# Designing a nanobody against the loop of a MazG domain

The most distinctive residue of this site is an aspartate in a loop between two helices, where both its carboxylate and the nearby backbone are available for hydrogen bonding. The target is a putative MazG NTP pyrophosphohydrolase catalytic core domain from Pseudomonadota, and the binder is a 121-residue nanobody.

Target: MNREQYLLVCLAEECAEVAQRVSKALRFGLDEIQPGQKLTNSQRITQELNDLAAVAEMLIADKSIDGLQRGAVDAKKAKVKAFMAYSVQCGTLTPESK

Starting nanobody: QVQLQESGGGLVQAGGSLRLSCAASGRTSDIGNMGWYRQAPGKERELVATISYRGNTYYADSVRGRFTIARDNAKNTVYLQMNSLNPEDTAVYYCNAEKLVLLPSPEDQYWGQGTQVTVSS

Predicted complex (target, then binder):
């Protein structure tokens, strides 16, 4: 396994850690602190995103992958908002009020 | 720093074509993504197209299929081929470059001075 392959493995692992912490936040709440731990699930999600970003930055610095494109990110945000409105129509998302 | 110089704008009849070019100079090793935005009178600046160093492209829906973005990494130059132009494409076109970082913020943007494209009916 070379450096690039090793970092891609690390990236995949950090993606899985993010998904795990999101699942715990939905099951137990963003403000929940697991017994024997010190951080909320919200704080743990940020920690895993930091770890993910660190590995992604190493891959970008090595020119193995590109940096993200601001325009595409902004377009995705608009698309997510549109799908949220559709999910409200479908009855699977509570309308924004709080 | 990074300087961007656009060329190729002008007046063209509807249905015509133009090719914009933008050359980057200065600290070009800091550049990741390049692209084009446009601003019509009375409207906000909008994305037209963006291209990553490795060639990942994204187009606004209004130009998809008519415009093609390309880059020459050796020359630090980005191009916009604009075909089937219509009067709604009339705007100032700005070259854009983004710093090579994970997620570019507004402070990570470089802008050219803009080139006018006018499409007459």
């Amino acid at each position: 396994m070379n450096r690039e392959q090793y970092l891609l493995v690390c990236l995949a692992e950090e993606c899985a850690e993010v998904a795990q912490r999101v699942s715990k936040a939905l099951r137990f709440g963003l403000d929940e602190i697991q017994p024997g731990q010190k951080l909320t699930n919200s704080q743990r999600i940020t920690q895993e995103l930091n770890d993910l970003a660190a590995v992604a930055e190493m891959l970008i610095a090595d020119k193995s992958i590109d940096g993200l494109q601001r325009g595409a990110v902004d377009a995705k945000k608009a698309k997510v908002k549109a799908f949220m409105a559709y999910s409200v129509q479908c009855g699977t998302l509570t309308p924004e009020s709080k | 720093q990074v300087q961007l110089q656009e060329s190729g704008g002008g007046l063209v009849q509807a249905g015509g074509s133009l090719r914009l070019s933008c050359a980057a100079s200065g600290r070009t090793s800091d550049i990741g993504n390049m692209g084009w935005y446009r601003q019509a009178p009375g409207k906000e600046r909008e994305l037209v197209a963006t291209i990553s160093y490795r060639g990942n492209t994204y187009y606004a829906d209004s130009v998809r299929g008519r415009f093609t973005i390309a880059r020459d990494n050796a020359k630090n130059t980005v191009y916009l081929q604009m075909n089937s132009l219509n009067p709604e494409d009339t705007a100032v076109y700005y070259c854009n470059a983004e710093k090579l970082v994970l997620l570019p913020s507004p402070e990570d943007q470089y802008w050219g001075q803009g080139t006018q494209v006018t499409v007459s009916s």

Numbering is sequential along each chain, with no antibody scheme. The aspartate is target D66, in a loop running from K63 to Q69. Every structure and outcome here is a model's prediction, not something measured in a lab. All swaps are in the nanobody, and each candidate is compared with the parent, meaning the best design so far.

## The far end of the loop, L68 to R70

The first candidate is N33R. In CDR1, N33 hydrogen bonds to the backbone of target L68 and rests against Q69. The predicted consequence for complex formation is a loss. The model cannot place the variant reliably, so there are no new contacts to read. Arginine is probably too long to reproduce a close-range bond made by a short amide.

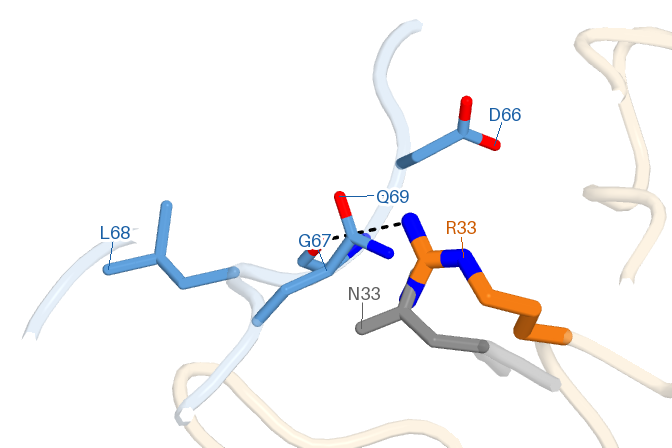
N33R beside target D66 to Q69, with the old side chain gray, the new one orange and the target's residues blue. Here and below, any dashes link polar atoms that lie close in one sampled model; the text counts only contacts that most of the models share.

Next come E98K and P104V, both in CDR3. E98 lies against target R70 and hydrogen bonds to its backbone, while P104 bonds to R70 through its own backbone. In this mutant, predicted binding is greatly diminished, and no trustworthy complex emerges. Lysine brings a positive charge toward an arginine, and valine gives up proline's rigidity. Either could be responsible.

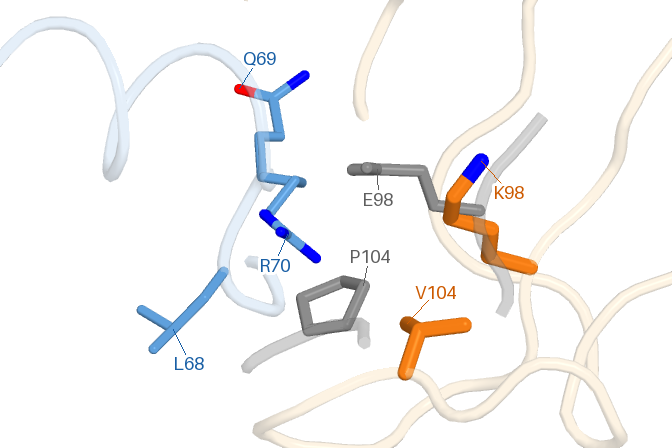
E98K and P104V with target L68, Q69 and R70.

## D66 and the nonpolar patch beside it

S52D is paired with L103Y. S52 in CDR2 touches and hydrogen bonds to target D66, and L103 in CDR3 sits against target L68, R70 and V73. The variant behaves in the model as a severely compromised binder, with no dependable placement. Two neighbouring carboxylates would repel, and tyrosine may crowd the leucine's space, but the effects cannot be separated.

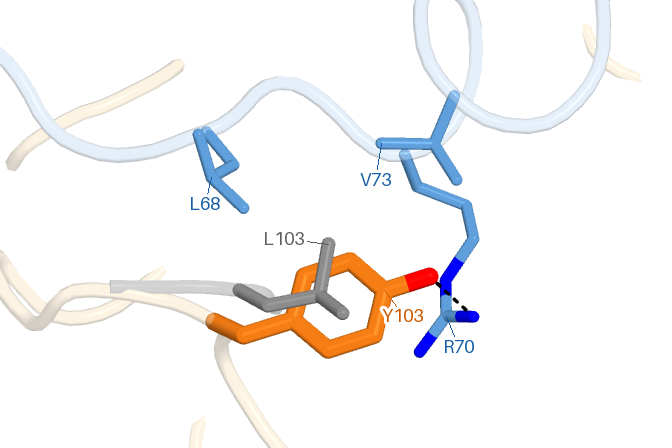
L103Y with target L68, R70 and V73.

S52A removes just the hydroxyl from the serine that bonds to target D66. The computed effect on complex formation is essentially nil, and the parent stays. A52 still touches D66 without the hydrogen bond. That bond therefore looks dispensable, perhaps because the backbones of nanobody Y53 and R54 also engage D66.

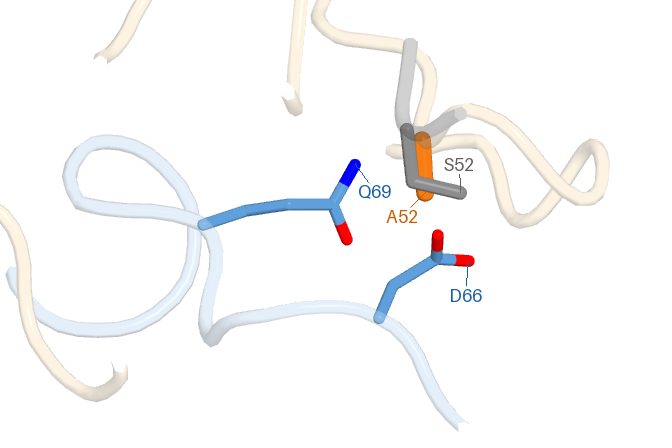
S52A with target D66 and Q69.

Another candidate combines Y58W and L102W. Y58 in CDR2 covers target A72 and A75. L102 in CDR3 nestles among target A53, E57, I60 and L68, and shares a backbone-to-backbone hydrogen bond with L68. Predicted binding is diminished, and the pose is too uncertain to interpret. Tryptophan may be too bulky at either position or both.

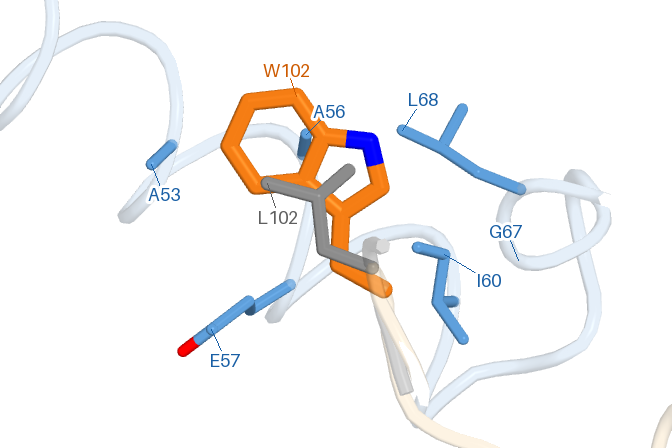
L102W with target A53, A56, E57, I60, G67 and L68.

S52T adds a methyl group to the serine facing target D66. This variant is modelled as about equivalent to the parent and is not carried forward. T52 keeps the contact and hydrogen bond with D66 and also reaches target Q69. Together with the alanine result, this suggests that several small, neutral side chains serve equally well.

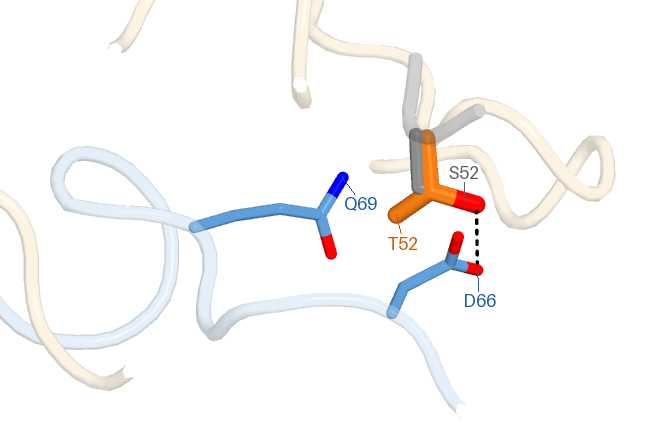
S52T with target D66 and Q69.

## CDR3 and the helix carrying I60

L100Y arrives with S105G. L100 leans on target I60, whereas S105 only grazes target R70. The predicted consequence for complex formation is a gain, and this candidate becomes the parent.

Y100 keeps I60, extends to target K63 and D66, and hydrogen bonds to D66. G105 remains marginal. Elsewhere, nanobody S52 picks up target Q69 and L103 lets go of V73. Tyrosine plausibly suits this spot because its ring can cover nonpolar surface while its hydroxyl reaches the aspartate. Glycine could also help by letting CDR3 relax, and neither swap is tested alone.

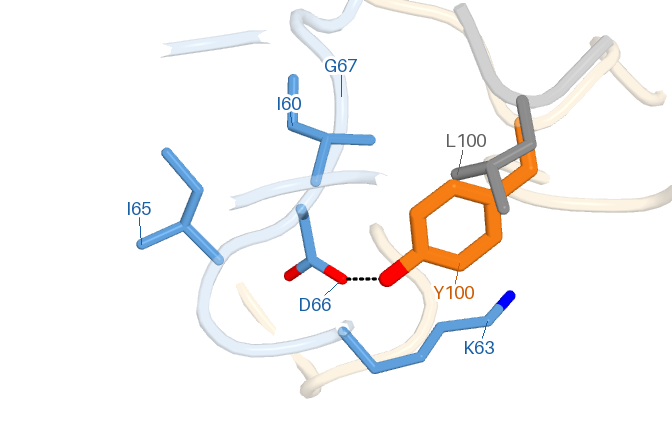
L100Y with target I60, K63, I65, D66 and G67.

I51Y and V101H both alter peripheral residues: I51 brushes target Q69, and V101 brushes target G67 and L68. For this mutant, computed binding is diminished, so the parent stays. Y51 is no more involved than the isoleucine, H101 skims target I60, G67 and L68, and nanobody P104 gains contact with L68. These small changes do not explain the loss.

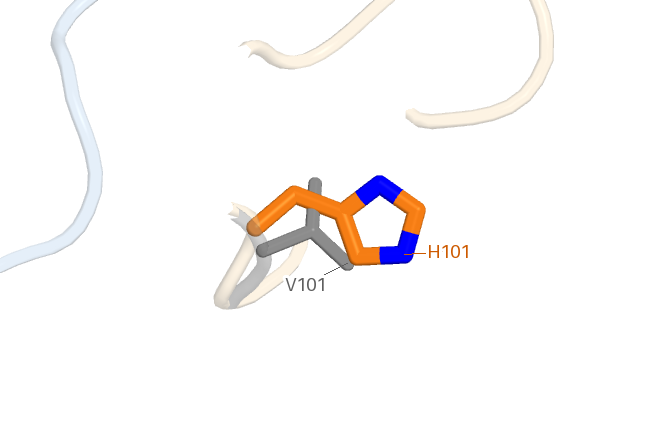
V101H, with no target residue close enough to be drawn.

E98D and L102Y come next. E98 holds the backbone of target R70, and L102 fills the space between target A53, E57, I60 and L68. The variant is predicted to be a badly compromised binder, and the model finds no convincing arrangement. Aspartate keeps the charge but may fall short of its partner, while tyrosine may not fit the leucine's hollow. The loss cannot be assigned to either.

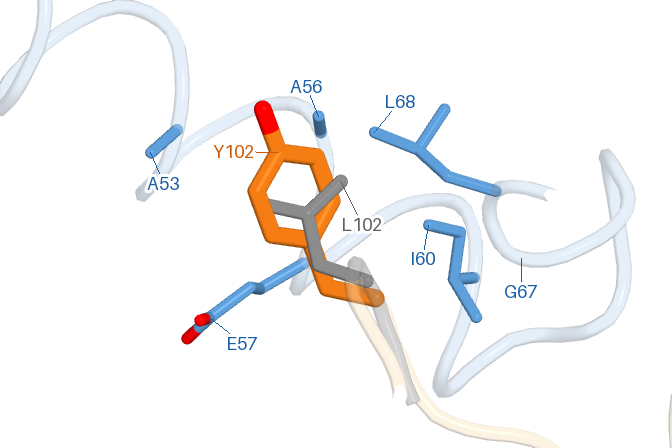
L102Y with target A53, A56, E57, I60, G67 and L68.

## CDR2 along the loop, and the L68 hollow

I51Y is now tried alone, again replacing an isoleucine that hardly meets target Q69. The modelled effect on complex formation is a gain, making this the new parent. Y51 itself stays at the fringe, but nanobody R54 now lies against target S64. The benefit may be indirect, through the way CDR2 is supported. Since I51Y helps on the same parent, the earlier paired loss points to V101H, at least in that combination.

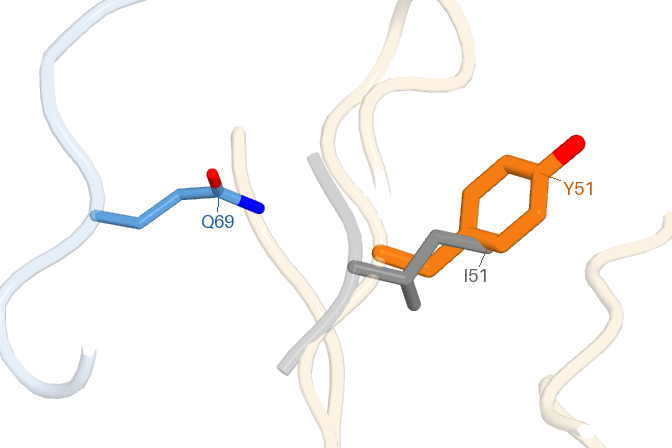
I51Y with target Q69.

L102V shortens the leucine that contacts target A53, E57, I60 and L68. Predicted binding is sharply diminished. V102 retains the backbone hydrogen bond to L68 and still touches E57 and I60, but no longer packs against A53 or L68. The likely lesson is that the backbone bond is not enough, and the side chain has to reach across the hollow.

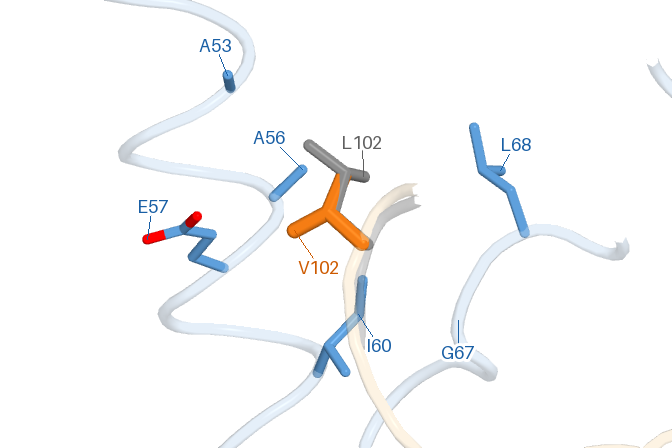
L102V with target A53, A56, E57, I60, G67 and L68.

## The helical face at A72 and A75, and the near end of the loop

Y58T replaces the ring lying over target A72 and A75. The variant behaves computationally as a compromised binder, and T58 makes no lasting contact.

The change spreads: nanobody L47 loses target G71, T50 loses Q69, and N56 loses its backbone bond to Q69. Instead, N56 bonds to target D66, Y53 meets K63 and Y100 meets G67. The nanobody seems to tip toward the near end of the loop once the ring no longer holds it against the helix.

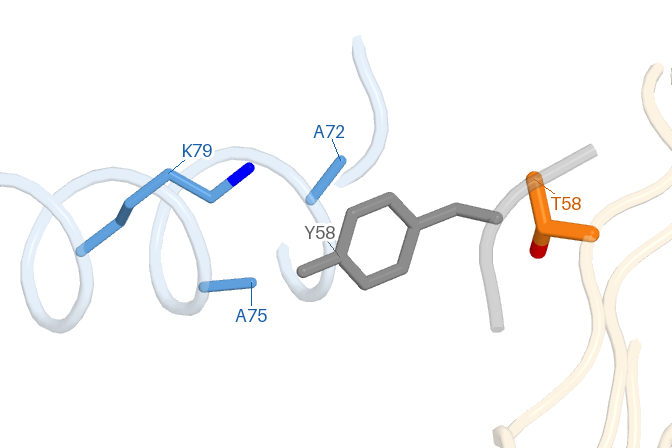
Y58T with target A72, A75 and K79.

R54K is combined with Y58F. R54 runs along target S64, I65 and D66, hydrogen bonding to the K63 backbone and, through its own backbone, to D66. Y58 covers target A72 and A75. The predicted consequence for complex formation is a gain, and both swaps pass into the new parent.

K54 and F58 reproduce the old contacts, so the contacts do not account for the improvement, and neither swap can claim it alone. The tyrosine hydroxyl does appear unnecessary over two alanines.

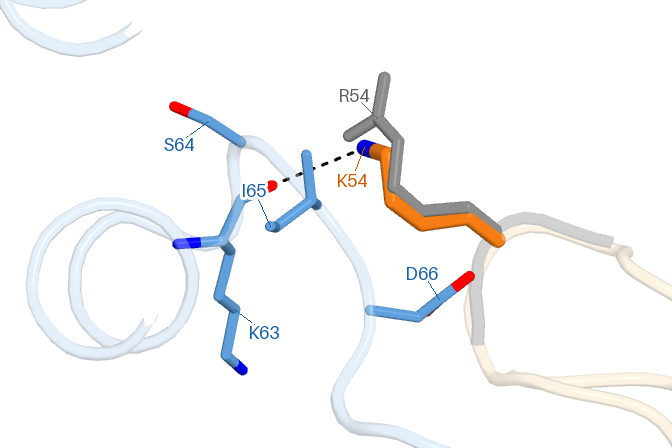
R54K with target K63, S64, I65 and D66.

## The CDR3 tip and the flanking helices

L102I and L103A alter adjacent leucines. L102 contacts target A53, E57, I60 and L68, and L103 contacts target L68 and R70. The mutant's computed binding is greatly diminished. I102 keeps A53, E57, I60 and the backbone bond but stops packing against L68, and A103 scarcely reaches L68 or R70. Both swaps uncover the same target leucine, a plausible cause, although their shares are unknown.

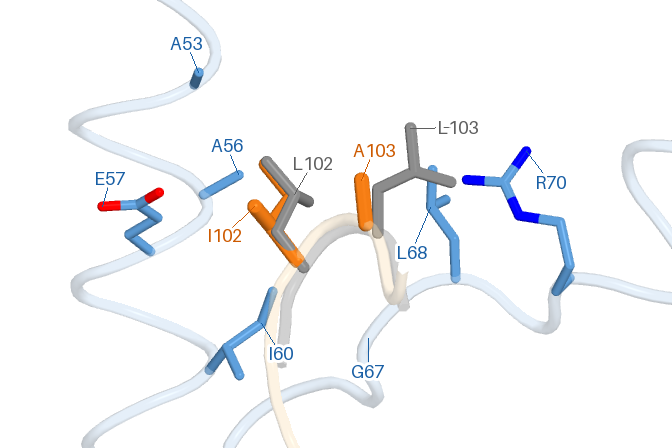
L102I and L103A with target A53, A56, E57, I60, G67, L68 and R70.

E98L comes with V101S. E98 supplies its hydrogen bond to the target R70 backbone, while V101 lightly touches target I60, G67 and L68. The variant is modelled as a severely compromised binder without a reliable pose. Leucine has no side-chain group that could make the glutamate's bond, and serine might alter the shape of CDR3. Either may contribute.

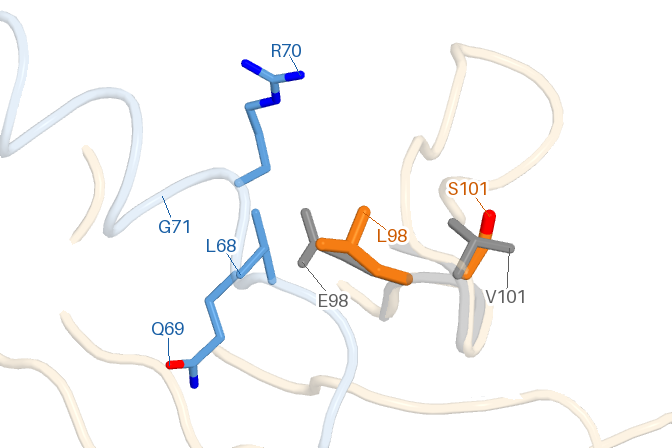
E98L and V101S laid onto the parent's pose, with target L68, Q69, R70 and G71.

F58G removes the side chain covering target A72 and A75. The predicted effect on complex formation is a loss. G58 has no stable hold on the target, and the threonine variant's rearrangement recurs: contacts with target G71 and Q69 go, while new ones form at K63, D66 and G67. This repeat supports the idea that the ring steadies the nanobody's orientation.

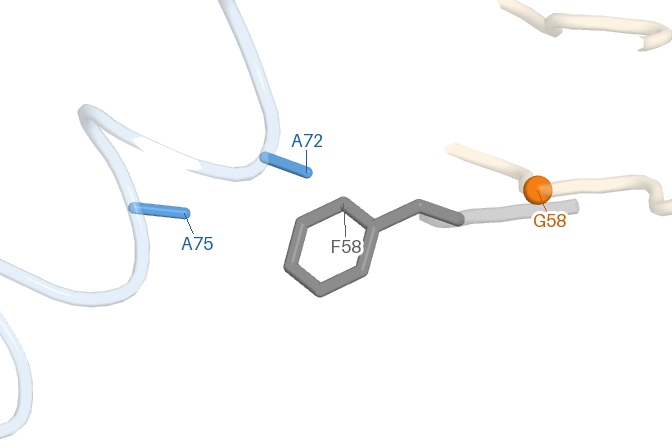
F58G with target A72 and A75.

P104I replaces the proline whose backbone bonds to target R70. Predicted binding is strongly diminished, and the model settles on no credible complex. Isoleucine has the same backbone carbonyl, so the proline probably matters by shaping CDR3 and presenting that group. The same explanation would fit the earlier candidate containing P104V.

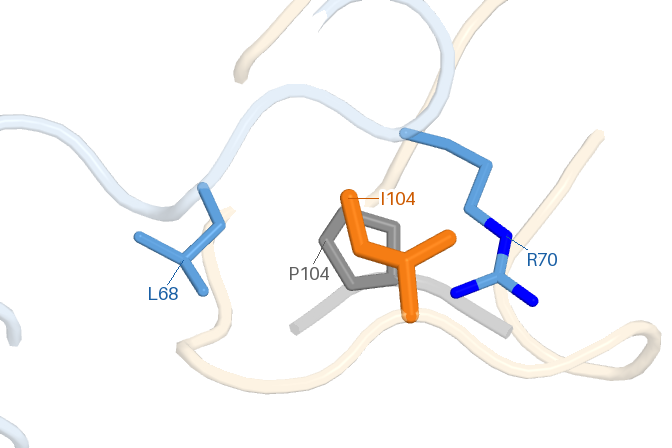
P104I with target L68 and R70.

## The CDR2 turn over D66

Y53H is paired with K54R. Y53 makes a backbone hydrogen bond to target D66, and K54 lies along target S64 to D66, bonding to D66 and the K63 backbone. The variant behaves in the model as a compromised binder, so the parent stays. H53 loses its bond and only brushes D66, while R54 keeps its hydrogen bonds but not the S64 contact. A slightly displaced turn could explain this, and either swap might cause it.

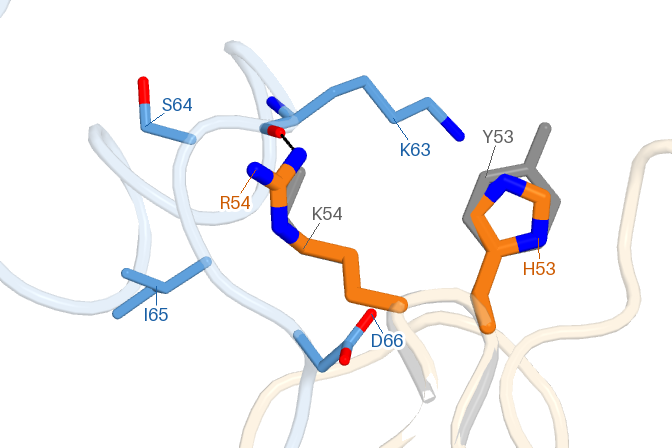
K54R and Y53H with target K63, S64, I65 and D66.

## What this target wants from a binder

The best design overall carries I51Y, R54K, Y58F, L100Y and S105G. It is predicted to bind far better than the starting nanobody, though its modelled interface is only moderately confident.

Final nanobody: QVQLQESGGGLVQAGGSLRLSCAASGRTSDIGNMGWYRQAPGKERELVATYSYKGNTFYADSVRGRFTIARDNAKNTVYLQMNSLNPEDTAVYYCNAEKYVLLPGPEDQYWGQGTQVTVSS

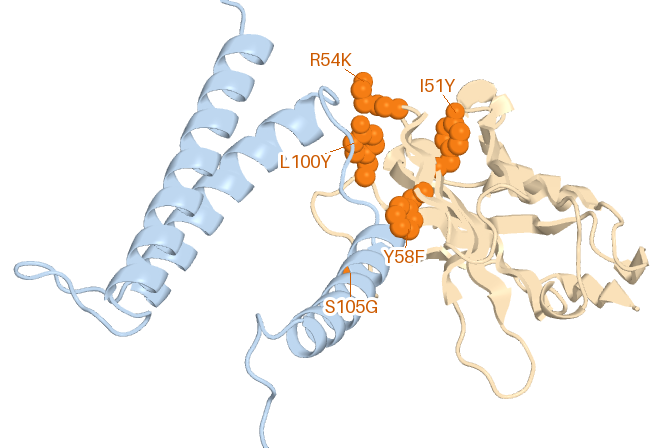
The whole final complex, with the target pale blue, the nanobody pale orange and the side chains that differ from the start as orange spheres.

The predictions favor surrounding target D66 with hydrogen bond donors, here the backbones of nanobody Y53 and K54 and the side chains of S52 and Y100. Y100 also covers target I60 and bonds to the I65 backbone. Position 52 accepts serine, alanine or threonine, while an acid there is suspect. Tyrosine is favored at 51, apparently for indirect reasons.

Around target L68, the predictions favor leucine at nanobody 102 and 103, with proline at 104. The single swaps L102V and P104I give the clearest warnings. Aromatics at 102 and replacements of L103 or E98 also fare poorly, though only ever in pairs. It is safest to keep E98 for the target R70 backbone and N33 for the L68 backbone.

Over target A72 and A75, the predictions favor a flat ring, phenylalanine or tyrosine, at nanobody 58. Nanobody R64 also sits near the like charge of target K79, a possible weakness that remains untested. Above all, avoid shrinking the side chains at 58 and 102, putting arginine at 33, or giving up the proline in CDR3.